Student: The target is a DUF402 domain-containing protein from an Anaerolineales bacterium.

Target sequence: MRPRATAQSWRIKPMPAQTHALLIAGTYSSQEMQQIALGFIPVDQQDRWFLYFADGWLHVHRSWTGTCIFQLQLTPAEDGGFQTETLIVNRDPAEYRMTDDEYNVALVSYLIDHLLLNRFAELPLPGKMSDADAARHRQHVMGSKPGGSIRLNIVNGQ

Starting nanobody, numbered sequentially along the chain: QVQLQESGGGLVQPGGSLRLSCAASGSTVSLPFMGWYRQAPGKQRELVAAINELGPRNYADSVKGRFTISRDNAKNTVYLQMNSLKPEDTAVYYCTADSDSEFYDYWGQGTQVTVSS

Modelled complex:
């Protein structure tokens, strides 16, 4: 069982004042939430994300810079599970320049499925890219992982 | 957009030294991560050394104690001092830089390092 991440488990920066908020419909079972609540502490340089859950929010940070990219609100549901509500996205262009809501929703969903739930998921792409650009994007987002292949999913075929 | 210019590669005998340089120019975007990867023929590209804004310097186990990464922030330049070189260090060495505000990492064109007698 992986150790539970807290705000003190990694060097992080706060979410800046410039943000964008949206409502996201989604649910997680109580079993899934037990895994989500553990978060994700980077093990080596190839792990590019740090996630922790506190006070009803999943905080999503880039590991190398500490930049907070997302905060996702998760609230209890009547069936013992949890539901998503607000996603807050960093909108300071010096820190994060992706403003496509569909891409950002796909990315936070990918990170939960892949890193926290250990499920197959397709890495979203921010529009149409050459194979070389898609490979560079994959390395930027997830790092280089030996023996692993991440299937790419084009979002907003720009 | 950031442009990375590498220099300092070449042919050296085992036990020798080389110093690689990589100068970043172009964008005003901060580059909180800069580093070096290498790729030998038929092998996957691997991280050699990195400097990032929040963390310590990082090295591959195979180069610890022999290679030293350093950075001159005023010049936006990263250096790799490579001592006690071995034939296994033969590879194309790529400079890389990353900013969270960009869609992908930046890469240099590569510089060949050959360690052979």

All structures and effects on binding here are computed, not measured.

What happens with G to E at position 55 and F to H at position 103 of the binder?

Tutor: The ranking is essentially unchanged. The model cannot place the binder reliably before or after these CDR2 and CDR3 changes, so there are no contacts to interpret. The starting sequence remains the baseline, the design we build on.

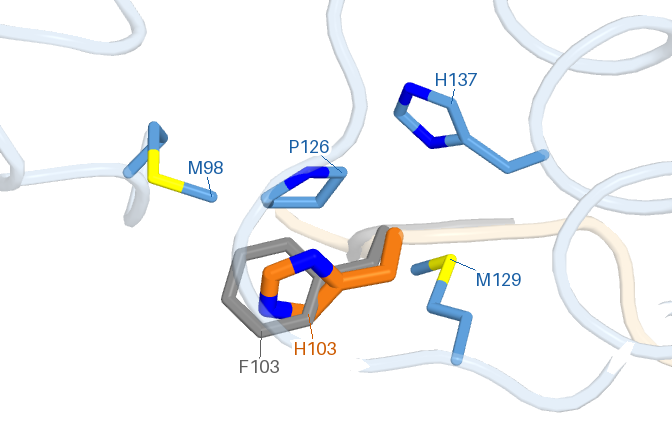
F to H at position 103, with the old side chain gray, the new one orange, and target M98, P126, M129 and H137 blue. Throughout, dashed lines are the polar contacts of just the one model drawn; some don't hold up in repeat predictions, and the text doesn't count them.

Student: What about F to D at position 33?

Tutor: It ranks lower. An acid replaces an aromatic ring in CDR1, but neither version docks convincingly, so the reason is unclear.

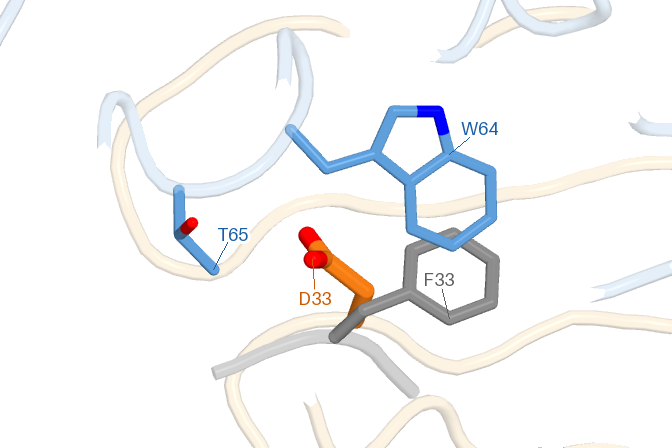
F to D at position 33, with target W64 and T65.

Student: And P to S at position 32, P to Y at 56, D to L at 98 and D to H at 105?

Tutor: The predicted effect is negative. The design removes two prolines and two CDR3 acids, but without a dependable complex, contacts cannot explain the drop.

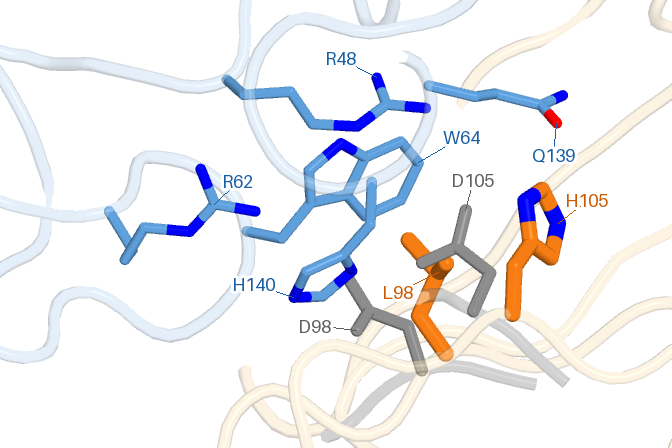
D to L at position 98 and D to H at 105, with target R48, R62 and H140.

Student: How about F to V at position 33, N to G at 58, F to A at 103 and Y to L at 104?

Tutor: This design ranks far higher and becomes the baseline. The binder now has a well-defined placement. Its V33 rests against target W64, A103 against target M98, and L104 against the target's helical D133, R136 and H137, while G58 grazes target Q45. Trading three aromatics for smaller nonpolar groups may let the loops settle in, though no single change can take the credit.

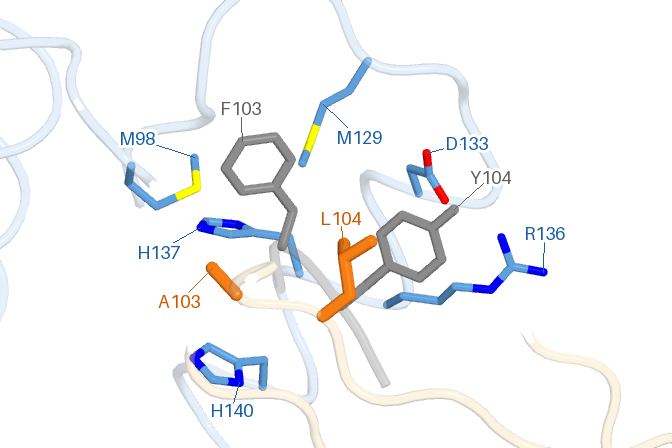
Y to L at position 104 and F to A at 103, with target M98, D133, R136 and H137.

Student: What does D to L at position 100 do?

Tutor: It is expected to hurt badly. Binder D100 forms a salt bridge with target R62 and hydrogen bonds with target T65 and T67. Leucine is similar in size, but its side chain can make neither kind of bond, which probably explains why the docking becomes uncertain.

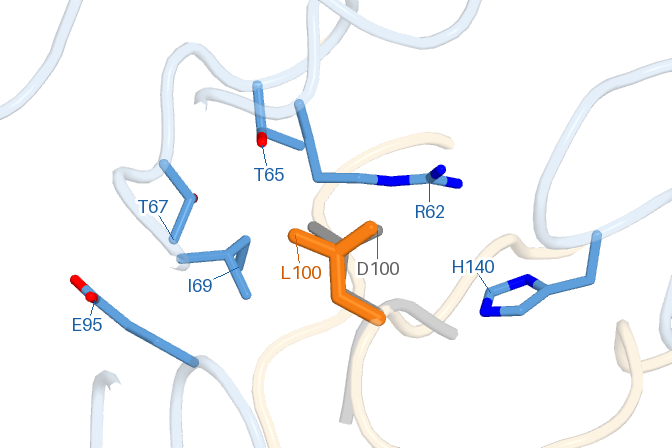
D to L at position 100, with target R62, T65 and T67.

Student: And D to Y at position 100 with A to S at 103?

Tutor: The calculation strongly disfavors the pair, and no clear binding mode survives. Tyrosine lacks the charge that pairs with target R62, and serine adds polarity where alanine meets target M98. Losing the acid could be enough, judging by the leucine design.

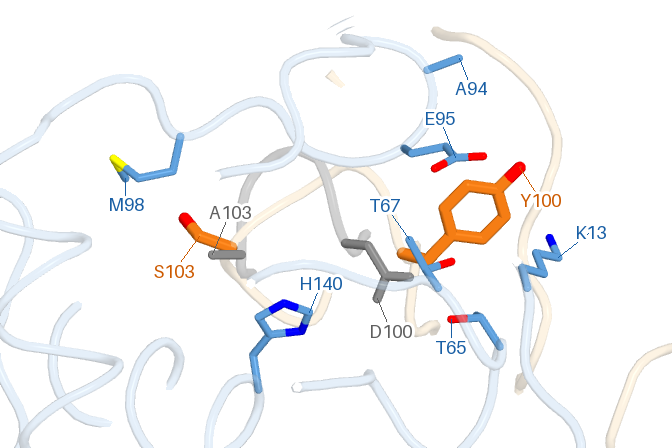
D to Y at position 100 and A to S at 103, with target T65, T67 and M98.

Student: What about A to E at position 103 alone?

Tutor: That design is much less likely to bind, by the model, and its placement is unreliable. Alanine's methyl group lies against target M98, a nonpolar neighbor that plausibly suits a longer, charged side chain poorly.

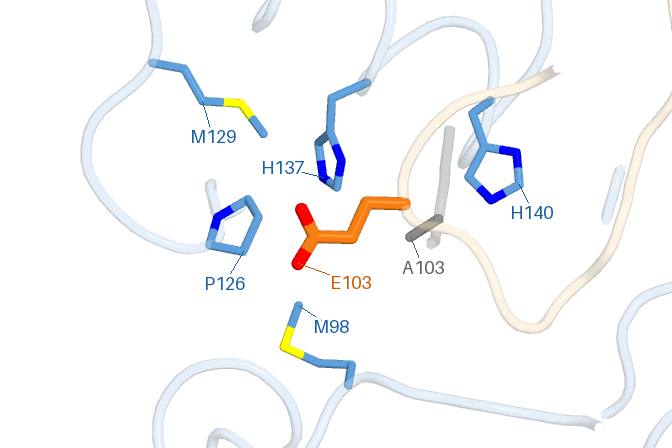
A to E at position 103, with target M98, P126 and M129.

Student: How does D to E at position 100 fare?

Tutor: The predicted effect is positive, and E100 enters the baseline. It keeps the salt bridge to target R62 and the hydrogen bond to T65, though not the one to T67. Binder D98 and A103 gain packing against target H140. Meanwhile, binder S101 loses a backbone hydrogen bond to target E95, and binder E102 its salt bridge to target R97. The extra methylene may let CDR3 sit better while preserving the charge pair.

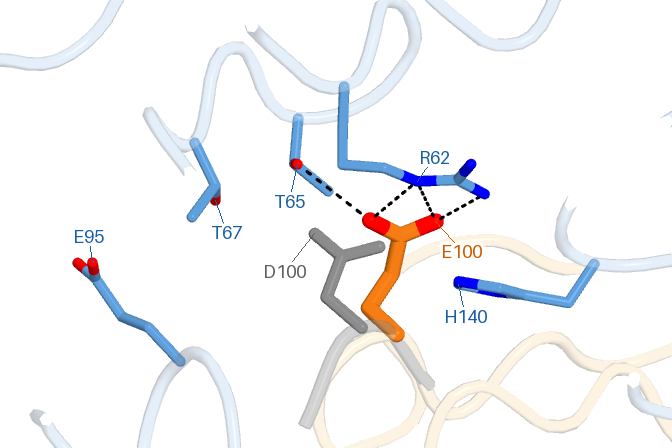
D to E at position 100, with target R62, T65, T67 and H140.

Student: What about R to T at position 57 with E to D at 100?

Tutor: It ranks lower. Binder R57 only brushes target W64 and N153, and threonine makes no lasting contact. Aspartate restores the bonds just lost but gives up the added packing on target H140. That reversal could account for the drop, leaving threonine's share unknown.

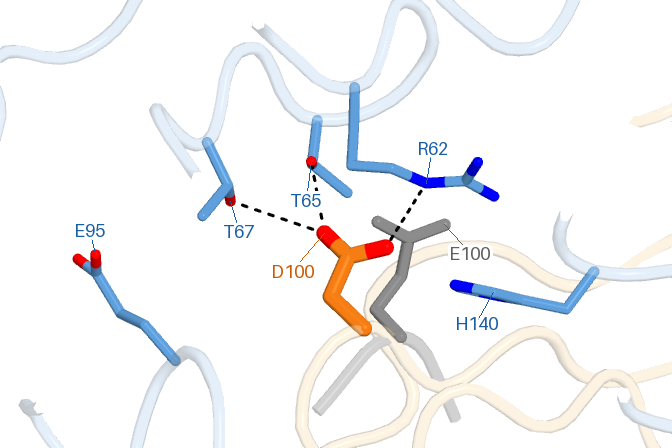
E to D at position 100, with target R62, T67 and H140.

Student: And A to L at position 50, S to K at 101, E to R at 102 and A to S at 103?

Tutor: The predicted effect is strongly negative, and the complex becomes ill-defined. In the baseline, binder A50 meets target W64, S101 shares a backbone hydrogen bond with target R97, and A103 lies against target M98 and H140. Two new positive charges near R97 might be repelled, but the four changes cannot be separated.

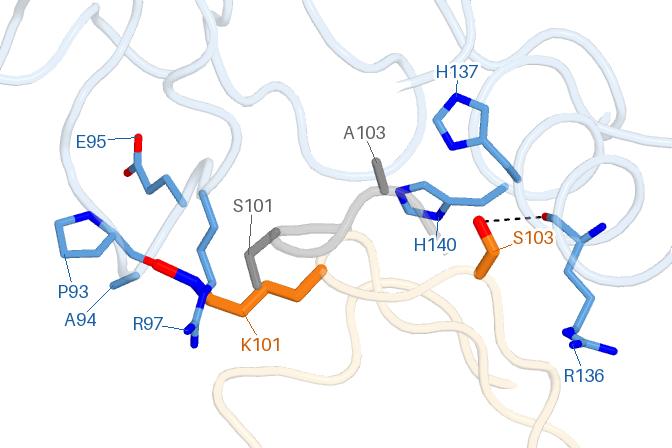
S to K at position 101 and A to S at 103, with target E95, R97 and H140.

Student: What comes of R to K at position 57, T to A at 96, D to S at 98 and E to Y at 100?

Tutor: The design ranks far lower, with no trustworthy placement. Binder R57 and T96 have only glancing contacts to lose. However, binder D98 forms salt bridges with target R48 and R62, and E100 also pairs with R62, so removing both acids is the likeliest cause.

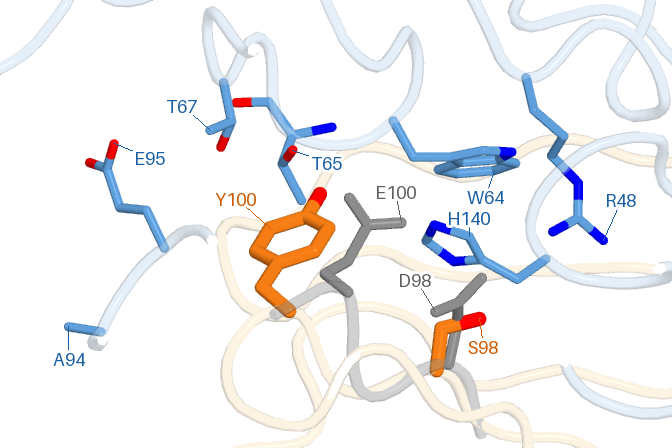
E to Y at position 100 and D to S at 98, overlaid on the baseline pose, with target R48, T65 and H140.

Student: How about A to G at position 50 and P to I at 56?

Tutor: The calculation favors this design, making it the baseline. Binder P56 only skims target R11, W64 and V155, whereas isoleucine packs against R11, perhaps using the arginine's hydrocarbon stem. Glycine at 50 loosens the contact with W64. The new packing may explain the gain, but neither change is seen alone.

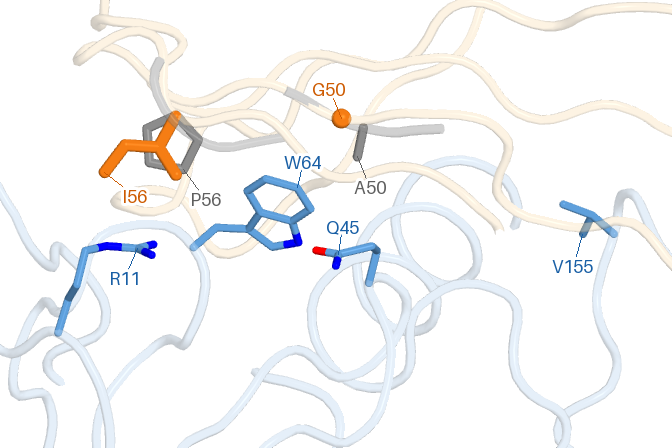
P to I at position 56 and A to G at 50, with target R11, W64 and V155.

Student: What does Y to D at position 106 do?

Tutor: It is expected to hurt greatly. Binder Y106 lies against target R136, and with aspartate the model no longer settles on a complex. An acid might seem a natural partner for arginine, but this spot appears to need the ring's broad surface.

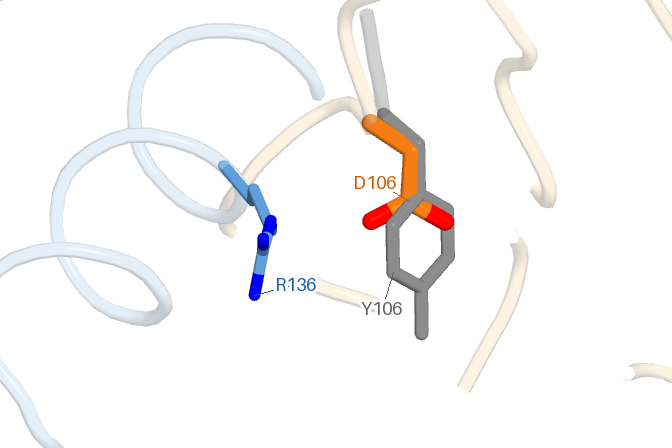
Y to D at position 106, overlaid on the baseline pose, with target R136.

Student: And I to T at position 56 with D to S at 105?

Tutor: This design is less likely to bind, by the model. Threonine gives up the packing on target R11. Serine keeps the backbone hydrogen bond with target R136 but loses the salt bridge to target R48. Either loss could matter, despite a new backbone hydrogen bond from binder A103 to target H137.

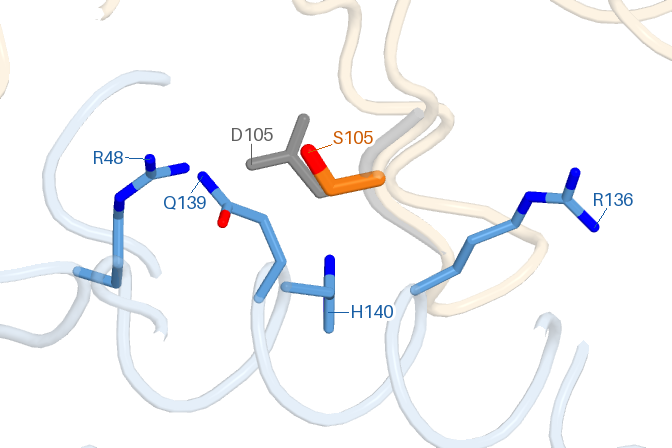
D to S at position 105, with target R48, R136, Q139 and H140.

Student: What about I to G at position 51, I to V at 56, R to Y at 57 and Y to P at 106?

Tutor: It ranks far lower and cannot be docked with confidence. The ring against target R136 disappears again, and the side chain against target R11 shortens. Glycine and proline could also disturb the binder's backbone, so several causes are possible.

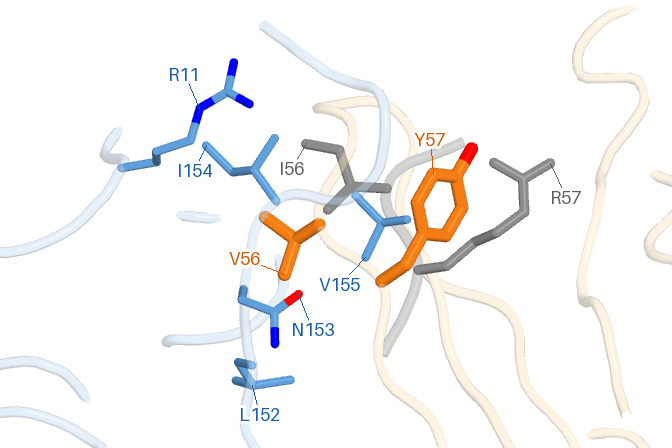
I to V at position 56 and R to Y at 57, with target R11, N153 and V155.

Student: What happens with D to S at position 98 alone?

Tutor: The predicted effect is negative. Serine loses the salt bridges to target R48 and R62 and scarcely reaches target H140. Binder E100 and D105 pick up contacts with H140, but these apparently cannot replace an acid that serves two arginines.

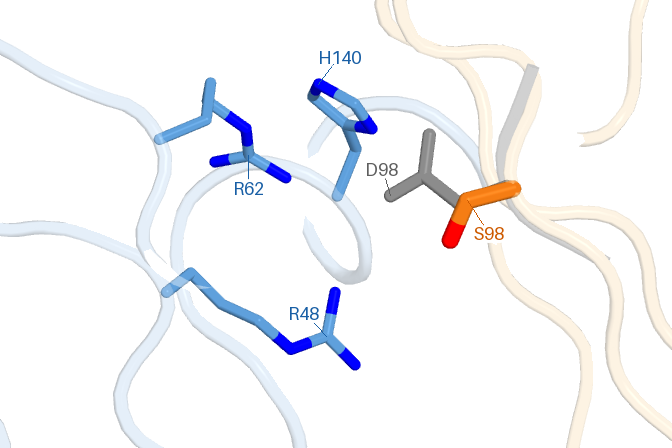
D to S at position 98, with target R48, R62 and H140.

Student: And V to I at position 33 with G to L at 50?

Tutor: The predicted effect is neutral, so the baseline stays. Binder I33 reaches target T65 as well as W64, and L50 makes fuller contact with W64. There seems to be room for these larger aliphatic groups, but no net reward.

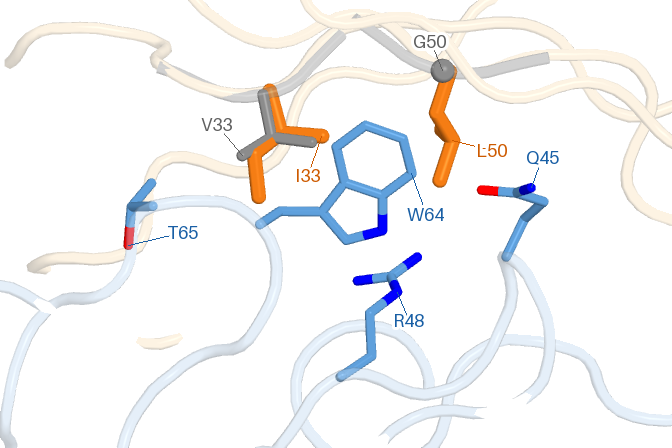
V to I at position 33 and G to L at 50, with target W64 and T65.

Student: How about V to Q at position 29, V to I at 33, N to Q at 52 and G to R at 58?

Tutor: The calculation strongly disfavors it, and the contacts do not show why. Binder Q29 still grazes target R97, Q52 keeps the hydrogen bond to target W64's backbone, I33 adds target T65, and R58 packs against target Q45 and W64.

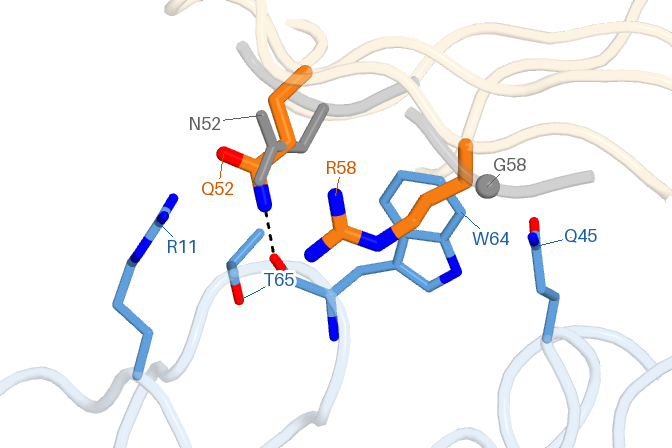
G to R at position 58 and N to Q at 52, with target Q45, W64 and T65.

Student: Which design ranks highest overall?

Tutor: The current baseline, which ranks far above the start and has a confidently predicted interface. It carries F to V at position 33, A to G at 50, P to I at 56, N to G at 58, D to E at 100, F to A at 103 and Y to L at 104.

Final sequence: QVQLQESGGGLVQPGGSLRLSCAASGSTVSLPVMGWYRQAPGKQRELVAGINELGIRGYADSVKGRFTISRDNAKNTVYLQMNSLKPEDTAVYYCTADSESEALDYWGQGTQVTVSS

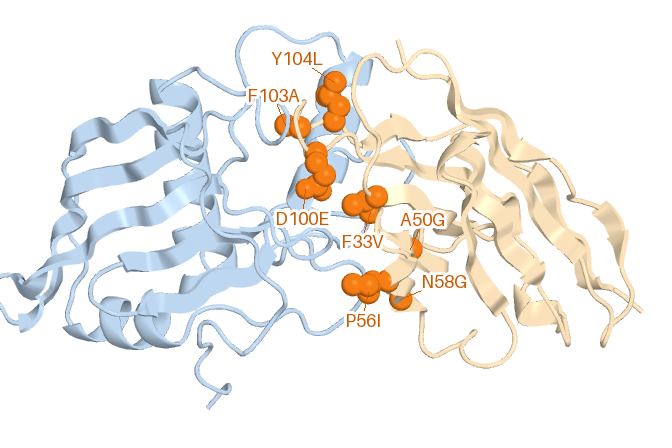
The final complex, with the target pale blue, the binder pale orange and side chains that differ from the start as orange spheres.

Student: So what does this target want from a binder?

Tutor: The predictions favor an acidic CDR3 facing target R48 and R62: aspartates at 98 and 105, and glutamate over aspartate at 100. Alongside these, they favor a small nonpolar residue at 103 against target M98, with leucine at 104 and an aromatic ring at 106 against target R136. Binder S101 adds a backbone hydrogen bond, and framework Q44, L47 and W107 extend the packing.

Around target W64, the favored design offers an aliphatic residue at 33 and a hydrogen bond from N52, with glycine at 58 and isoleucine at 56 reaching target R11. Position 50 appears more tolerant. The predictions argue against removing the acids at 98 or 100, and probably 105, against adding acids at 103 or 106, and against enlarging side chains merely to make more contacts.